Scientist: How does a binder grip a helical surface where greasy side chains lie among small polar groups and acids? That is the problem posed by this target, a DUF5082 domain-containing protein from Shouchella.

The target sequence: MSDLQSVIQSMREVQQRLDNSSKTIFGLAKAKAESEKAYKIALRQEILTLKAAGHPATLILELAKGNEKIASLRLDRDIARETYKAGLDAMNNLRTEASLLQSILRWQNDMGS

The starting minibinder, of 94 residues: DDDDDDDEEAKLFKRLLPPVFFLLVDKKEAKGETADVKAILAILKKLYVVYLKRGLDEAIKLIKKVLKDAGVDDDKVELVKDMIKKMKKKIKKQ

Colleague: All structures and binding outcomes here are computed predictions, not assay results. Initially, the binder's helices 1 and 2 cover target L28, I79 and T83, while its K14 and K45 pair with target D78 and D76. Each binder mutant is compared with the baseline, the best design so far.

Scientist: Is weaker binding predicted for K14R with F21V?

Colleague: Yes, far weaker binding is predicted. In helix 1, K14 pairs with target D78, and F21 lies against target T24, L28 and T83. Valine probably cannot fill the ring's space, but the mutant has no reliable placement, and neither mutation is isolated.

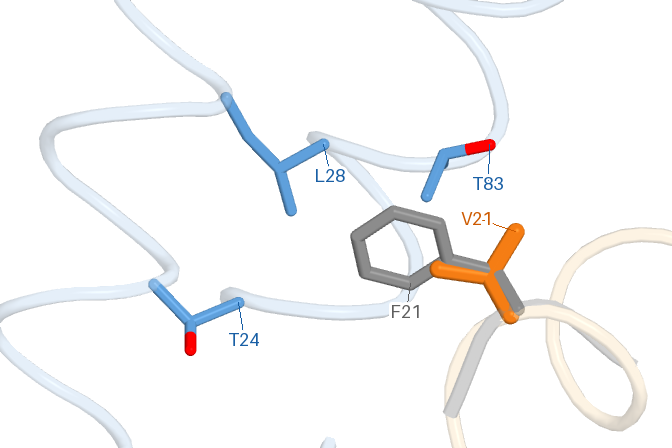
F21V laid onto the earlier pose, with the old side chain gray, the new one orange, and target T24, L28 and T83 blue. The close-ups each come from a single predicted structure, whose polar contacts are dashed; a bond that most other predictions lack is treated as absent in the text.

Scientist: Does F22Y with E29K render the binder less effective?

Colleague: Yes, it is predicted to be less effective. In helix 1, Y22 keeps the ring's contacts and adds hydrogen bonds to the target backbone at T83 and G87. K29 stays against target N20, adding hydrogen bonds to its backbone and to T24. These bonds may not repay the cost of stripping water from polar groups.

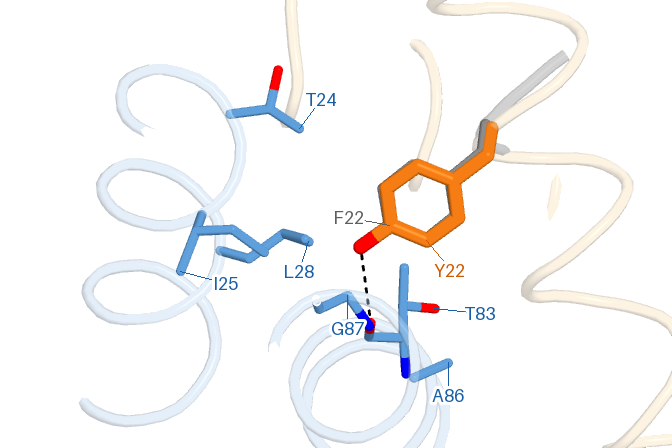
F22Y beside target L28, T83, A86 and G87.

Scientist: Judge D1S with F21M: does binding drop?

Colleague: Yes, predicted binding drops. D1, in the binder's opening loop, only grazes target R77 and R81, so losing the well-packed F21 ring is the likelier cause, though the new contacts are uncertain.

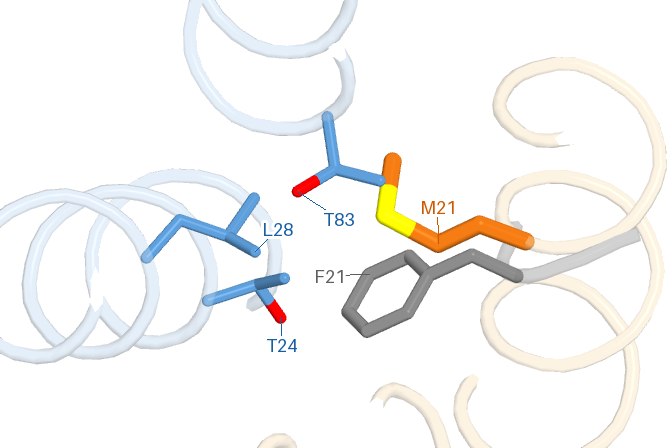
F21M beside target T24, L28 and T83.

Scientist: Does binding rise after K45A?

Colleague: No, it is expected to fall. From helix 2, lysine forms a salt bridge with target D76, hydrogen-bonds to S72 and lays its carbon chain along L75 and I79. Alanine hardly reaches that surface.

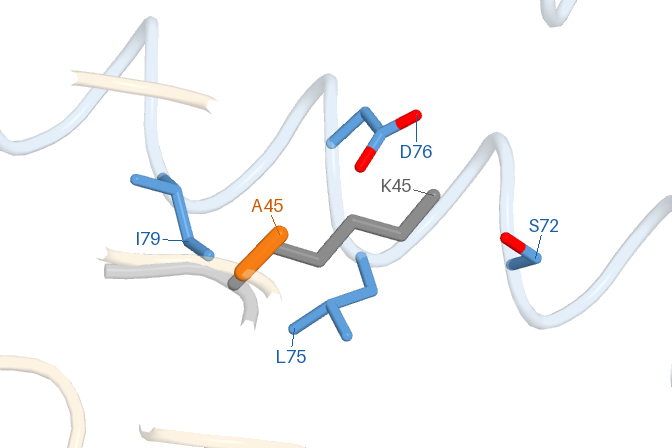
K45A beside target S72, L75, D76 and I79.

Scientist: What is the net effect of K45T?

Colleague: A net loss in modelled binding. Threonine hydrogen-bonds to target D76 but gives up lysine's salt bridge and packing. Polarity alone seems insufficient.

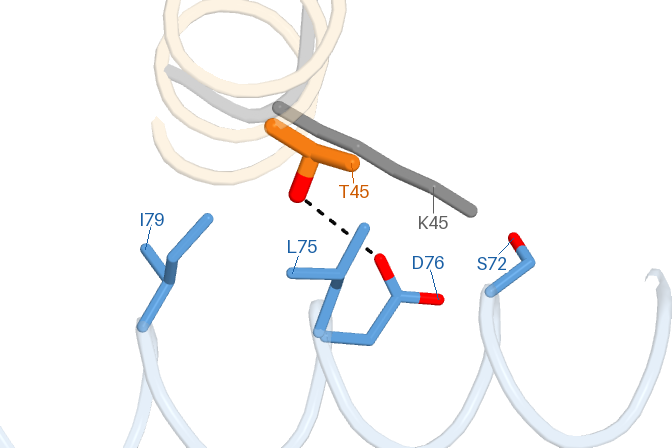
K45T with target S72, L75, D76 and I79.

Scientist: Is the E29H mutant expected to bind less well?

Colleague: No, better binding is expected, and E29H enters the baseline. Both side chains rest against target N20, so the contacts do not explain the gain.

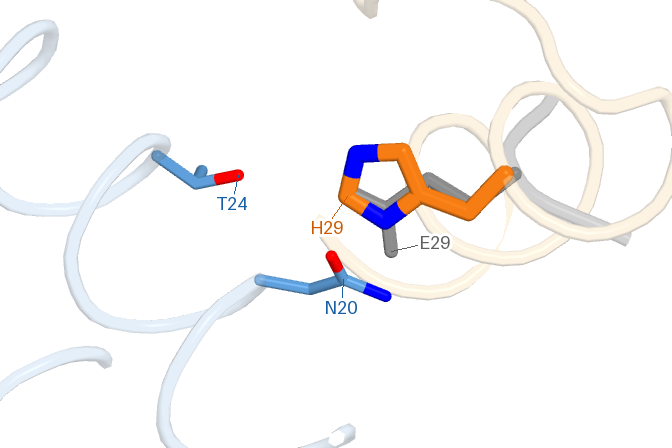
E29H near target N20 and T24.

Scientist: Does F22N with K45M make the binder less effective?

Colleague: Yes, far less effective by prediction, with no dependable bound arrangement. Asparagine removes the ring covering target L28, T83, A86 and G87, and methionine cannot form the salt bridge to target D76. Either loss could matter.

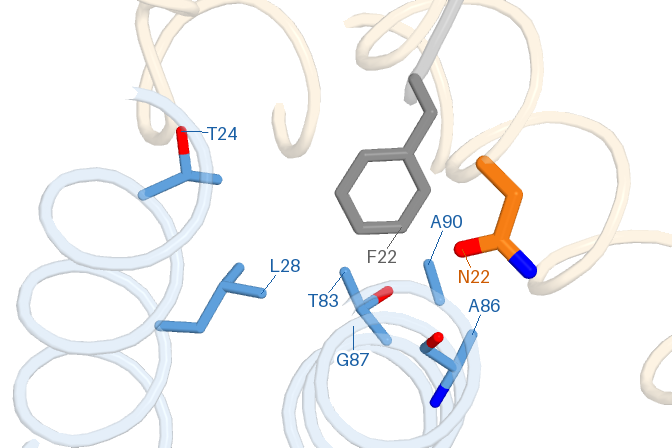
F22N with target L28, T83, A86 and G87.

Scientist: Judge L12Q with Y48F: does binding drop?

Colleague: No, computed binding climbs, and both mutations are kept. Position 12, in helix 1, has no lasting target contact before or after. In helix 2, either ring at 48 meets target L75. Shedding the hydroxyl may suit that greasy neighbour, but the credit cannot be divided.

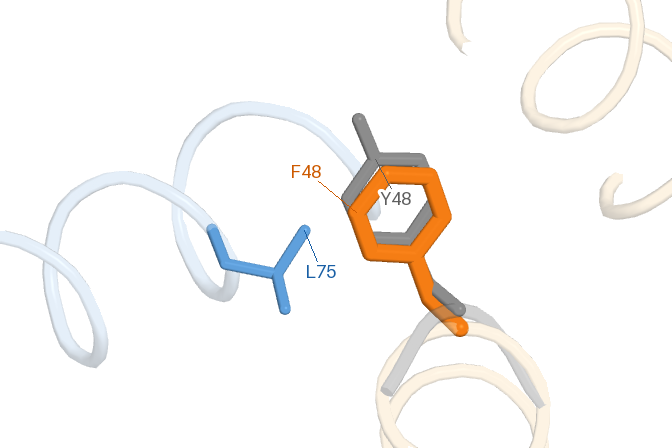
Y48F beside target L75.

Scientist: Determine whether binding rises after P18K with K45F.

Colleague: No, it falls steeply in the prediction, and the binder's position is uncertain. In helix 1, compact P18 fits against target E82, T83 and A86, where lysine may be too long. F45 also forfeits the charge that pairs with target D76.

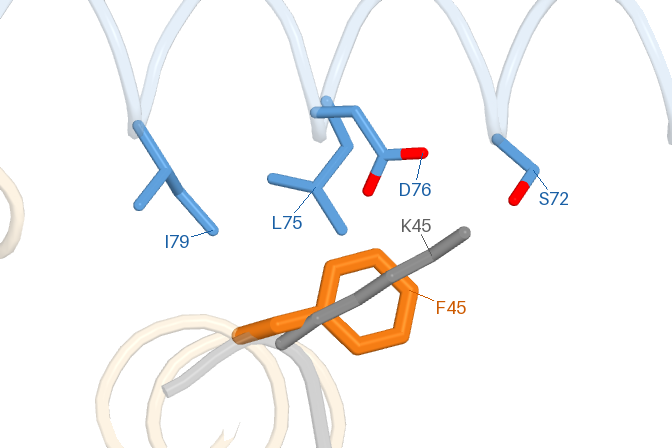
K45F near target S72, L75, D76 and I79.

Scientist: What is the net effect of D2E?

Colleague: Essentially none is predicted, so the baseline stands. Loop position 2 loses its salt bridge to target R77, while binder D3 gains one. Neighbouring acids seem able to substitute for each other.

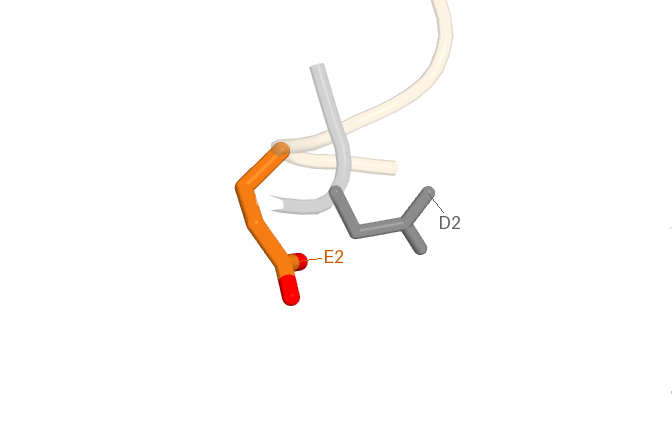
D2E, with the old binder laid onto the new pose and no target residue close enough to draw.

Scientist: Is weaker binding expected from L41F with F48Q?

Colleague: Yes, much weaker binding is expected. In helix 2, F41 keeps leucine's contacts with target L28, A80 and T83 and adds A31. Q48 still meets target L75, adding I79 and a hydrogen bond to the D76 backbone. However, binder P18, V25 and V37 each lose a contact. The larger F41 may wedge the surfaces apart, although losing the ring at 48 could also hurt.

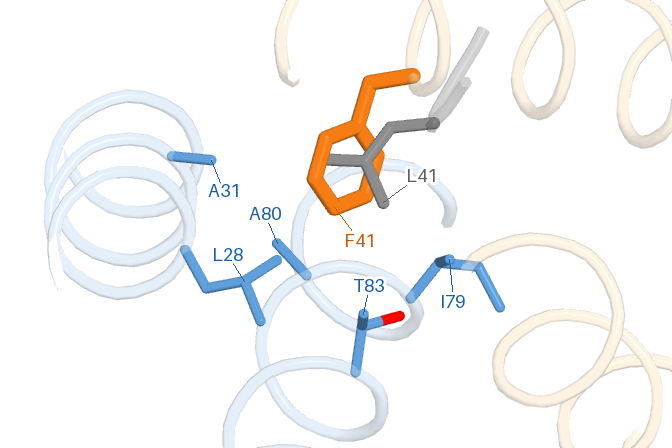
L41F among target L28, A31, I79, A80 and T83.

Scientist: Does K14L with L23I render the binder less effective?

Colleague: No, it is modelled as more effective, and both join the baseline. Position 14 trades its salt bridge with target D78 for packing against D78, I79 and E82. Even acidic residues offer carbon atoms for leucine to cover. That is the plausible source of the gain, since position 23, also in helix 1, makes no consistent target contact either way, but neither mutation is tested alone.

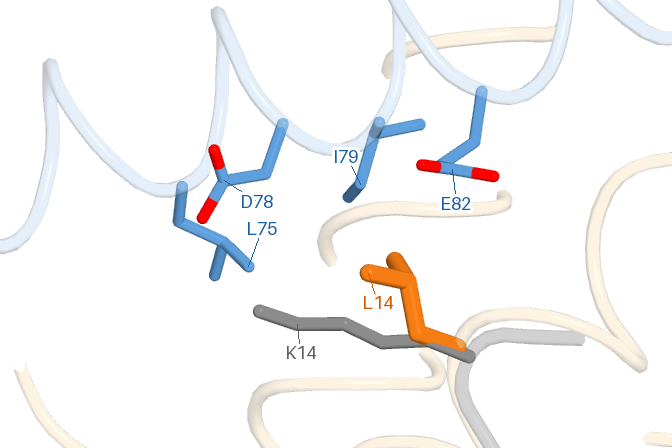
K14L beside target L75, D78, I79 and E82.

Scientist: Judge A10R with K64E: does binding drop?

Colleague: No, predicted binding holds steady, and neither is kept. Unlike alanine, R10 reaches from helix 1 to pair with target D78, but nearby target R74 may repel it. Position 64, in helix 3, stays out of the interface.

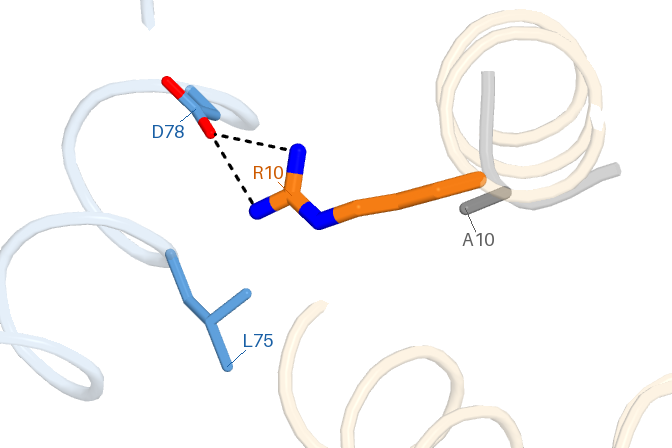
A10R near target L75 and D78.

Scientist: Does binding rise after P18A?

Colleague: No, computed binding falls. Proline's packing against target E82, T83 and A86 shrinks to a glancing contact with A86. Binder L17 also loses target I79, and binder F22 loses target T83, suggesting that proline helps seat helix 1.

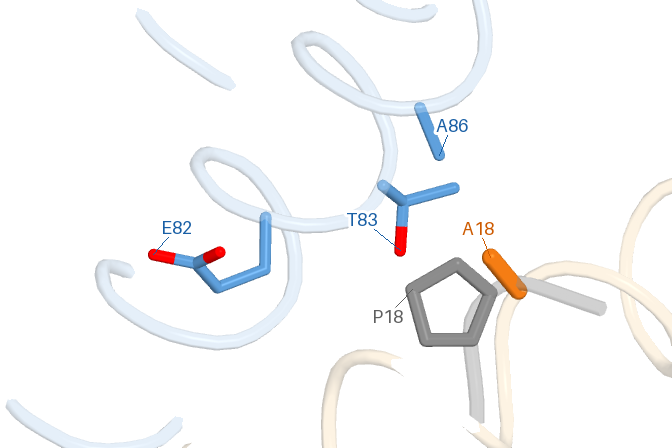
P18A beside target E82, T83 and A86.

Scientist: What is the net effect of P18A together with Y51F?

Colleague: A predicted net loss. Alanine only skims the patch that proline covers. Position 51, in helix 2, has no stable target contact with either ring and offers no evident rescue.

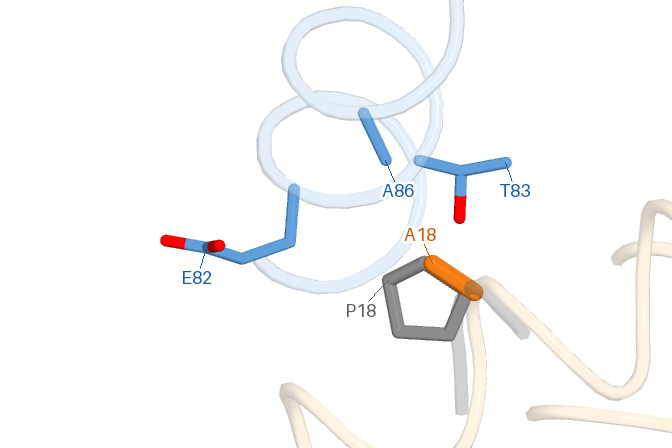
P18A with target E82, T83 and A86.

Scientist: Is weaker binding predicted for A10R alone?

Colleague: No, comparable binding is predicted, and the baseline is unchanged. Arginine again gains a salt bridge to target D78 near the positive R74, while binder L41 loses contact with target A80. These effects may cancel.

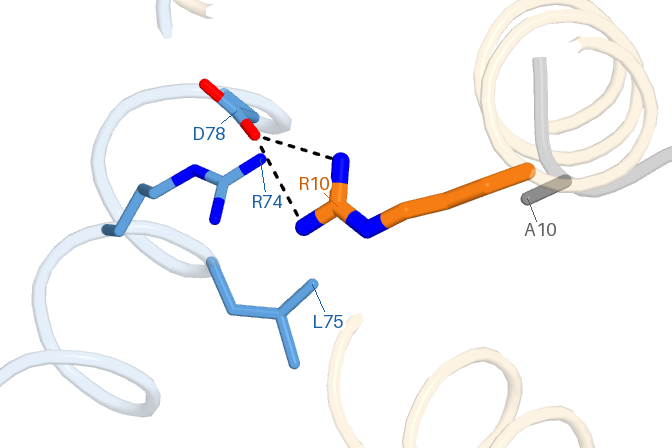
A10R beside target R74, L75 and D78.

Scientist: Does D26E make the binder less effective?

Colleague: No, it is predicted to be about equally effective and is not kept. Neither acid at this helix 1 position engages the target steadily, so the extra length probably matters little.

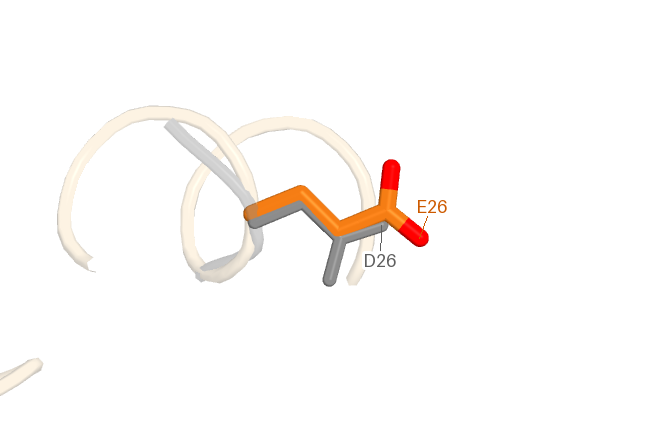
D26E, with no target residue near enough to draw.

Scientist: Judge P18D: does binding drop?

Colleague: Yes, modelled binding drops sharply. Aspartate loses proline's packing and merely brushes target A86. Binder L17 leaves target I79, and binder F22 exchanges target L28 and T83 for A90. A negative charge near target E82 may explain why this fares worse than alanine.

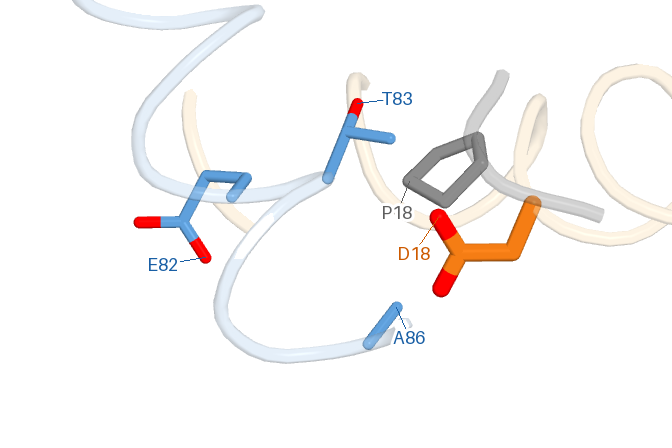
P18D beside target E82, T83 and A86.

Scientist: Which design is best overall?

Colleague: The one carrying L12Q, K14L, L23I, E29H and Y48F. It is predicted to bind far better than the start, with a confidently modelled interface.

Its sequence: DDDDDDDEEAKQFLRLLPPVFFILVDKKHAKGETADVKAILAILKKLFVVYLKRGLDEAIKLIKKVLKDAGVDDDKVELVKDMIKKMKKKIKKQ

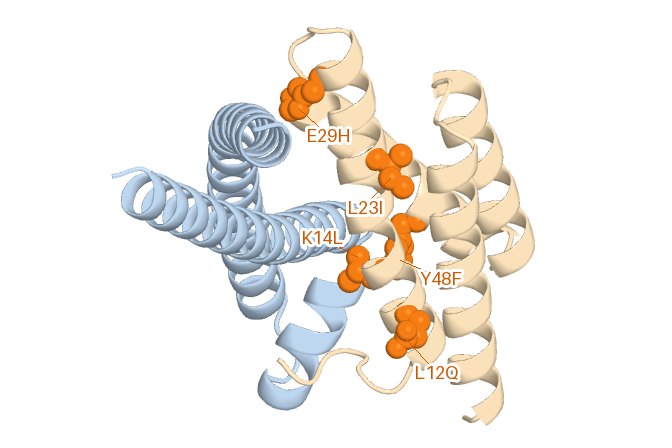
The final complex, with the target pale blue, the binder pale orange and side chains that differ from the start as orange spheres.

Scientist: So what does this target want from a binder?

Colleague: The predictions favor a closely fitted, mostly nonpolar face. On helix 1, that means leucines at 14 and 17 by target I79, proline at 18 against target E82, T83 and A86, and phenylalanines at 21 and 22 over target L28 and T83. Histidine at 29 is favored beside target N20. Helix 2 supplies V37, L41, L44 and F48, plus K45, whose length and charge suit target L75, D76 and I79.

Support is clearest for P18, H29 and K45, where single mutations isolate the effect; the rest is inferred from paired mutations or contacts alone. The predictions argue against alanine or an acid at 18 and short, uncharged residues at 45, and more tentatively against replacing F21 or F22 or enlarging L41. Extra hydrogen bonds and peripheral salt bridges appear to be no substitute for a snug fit.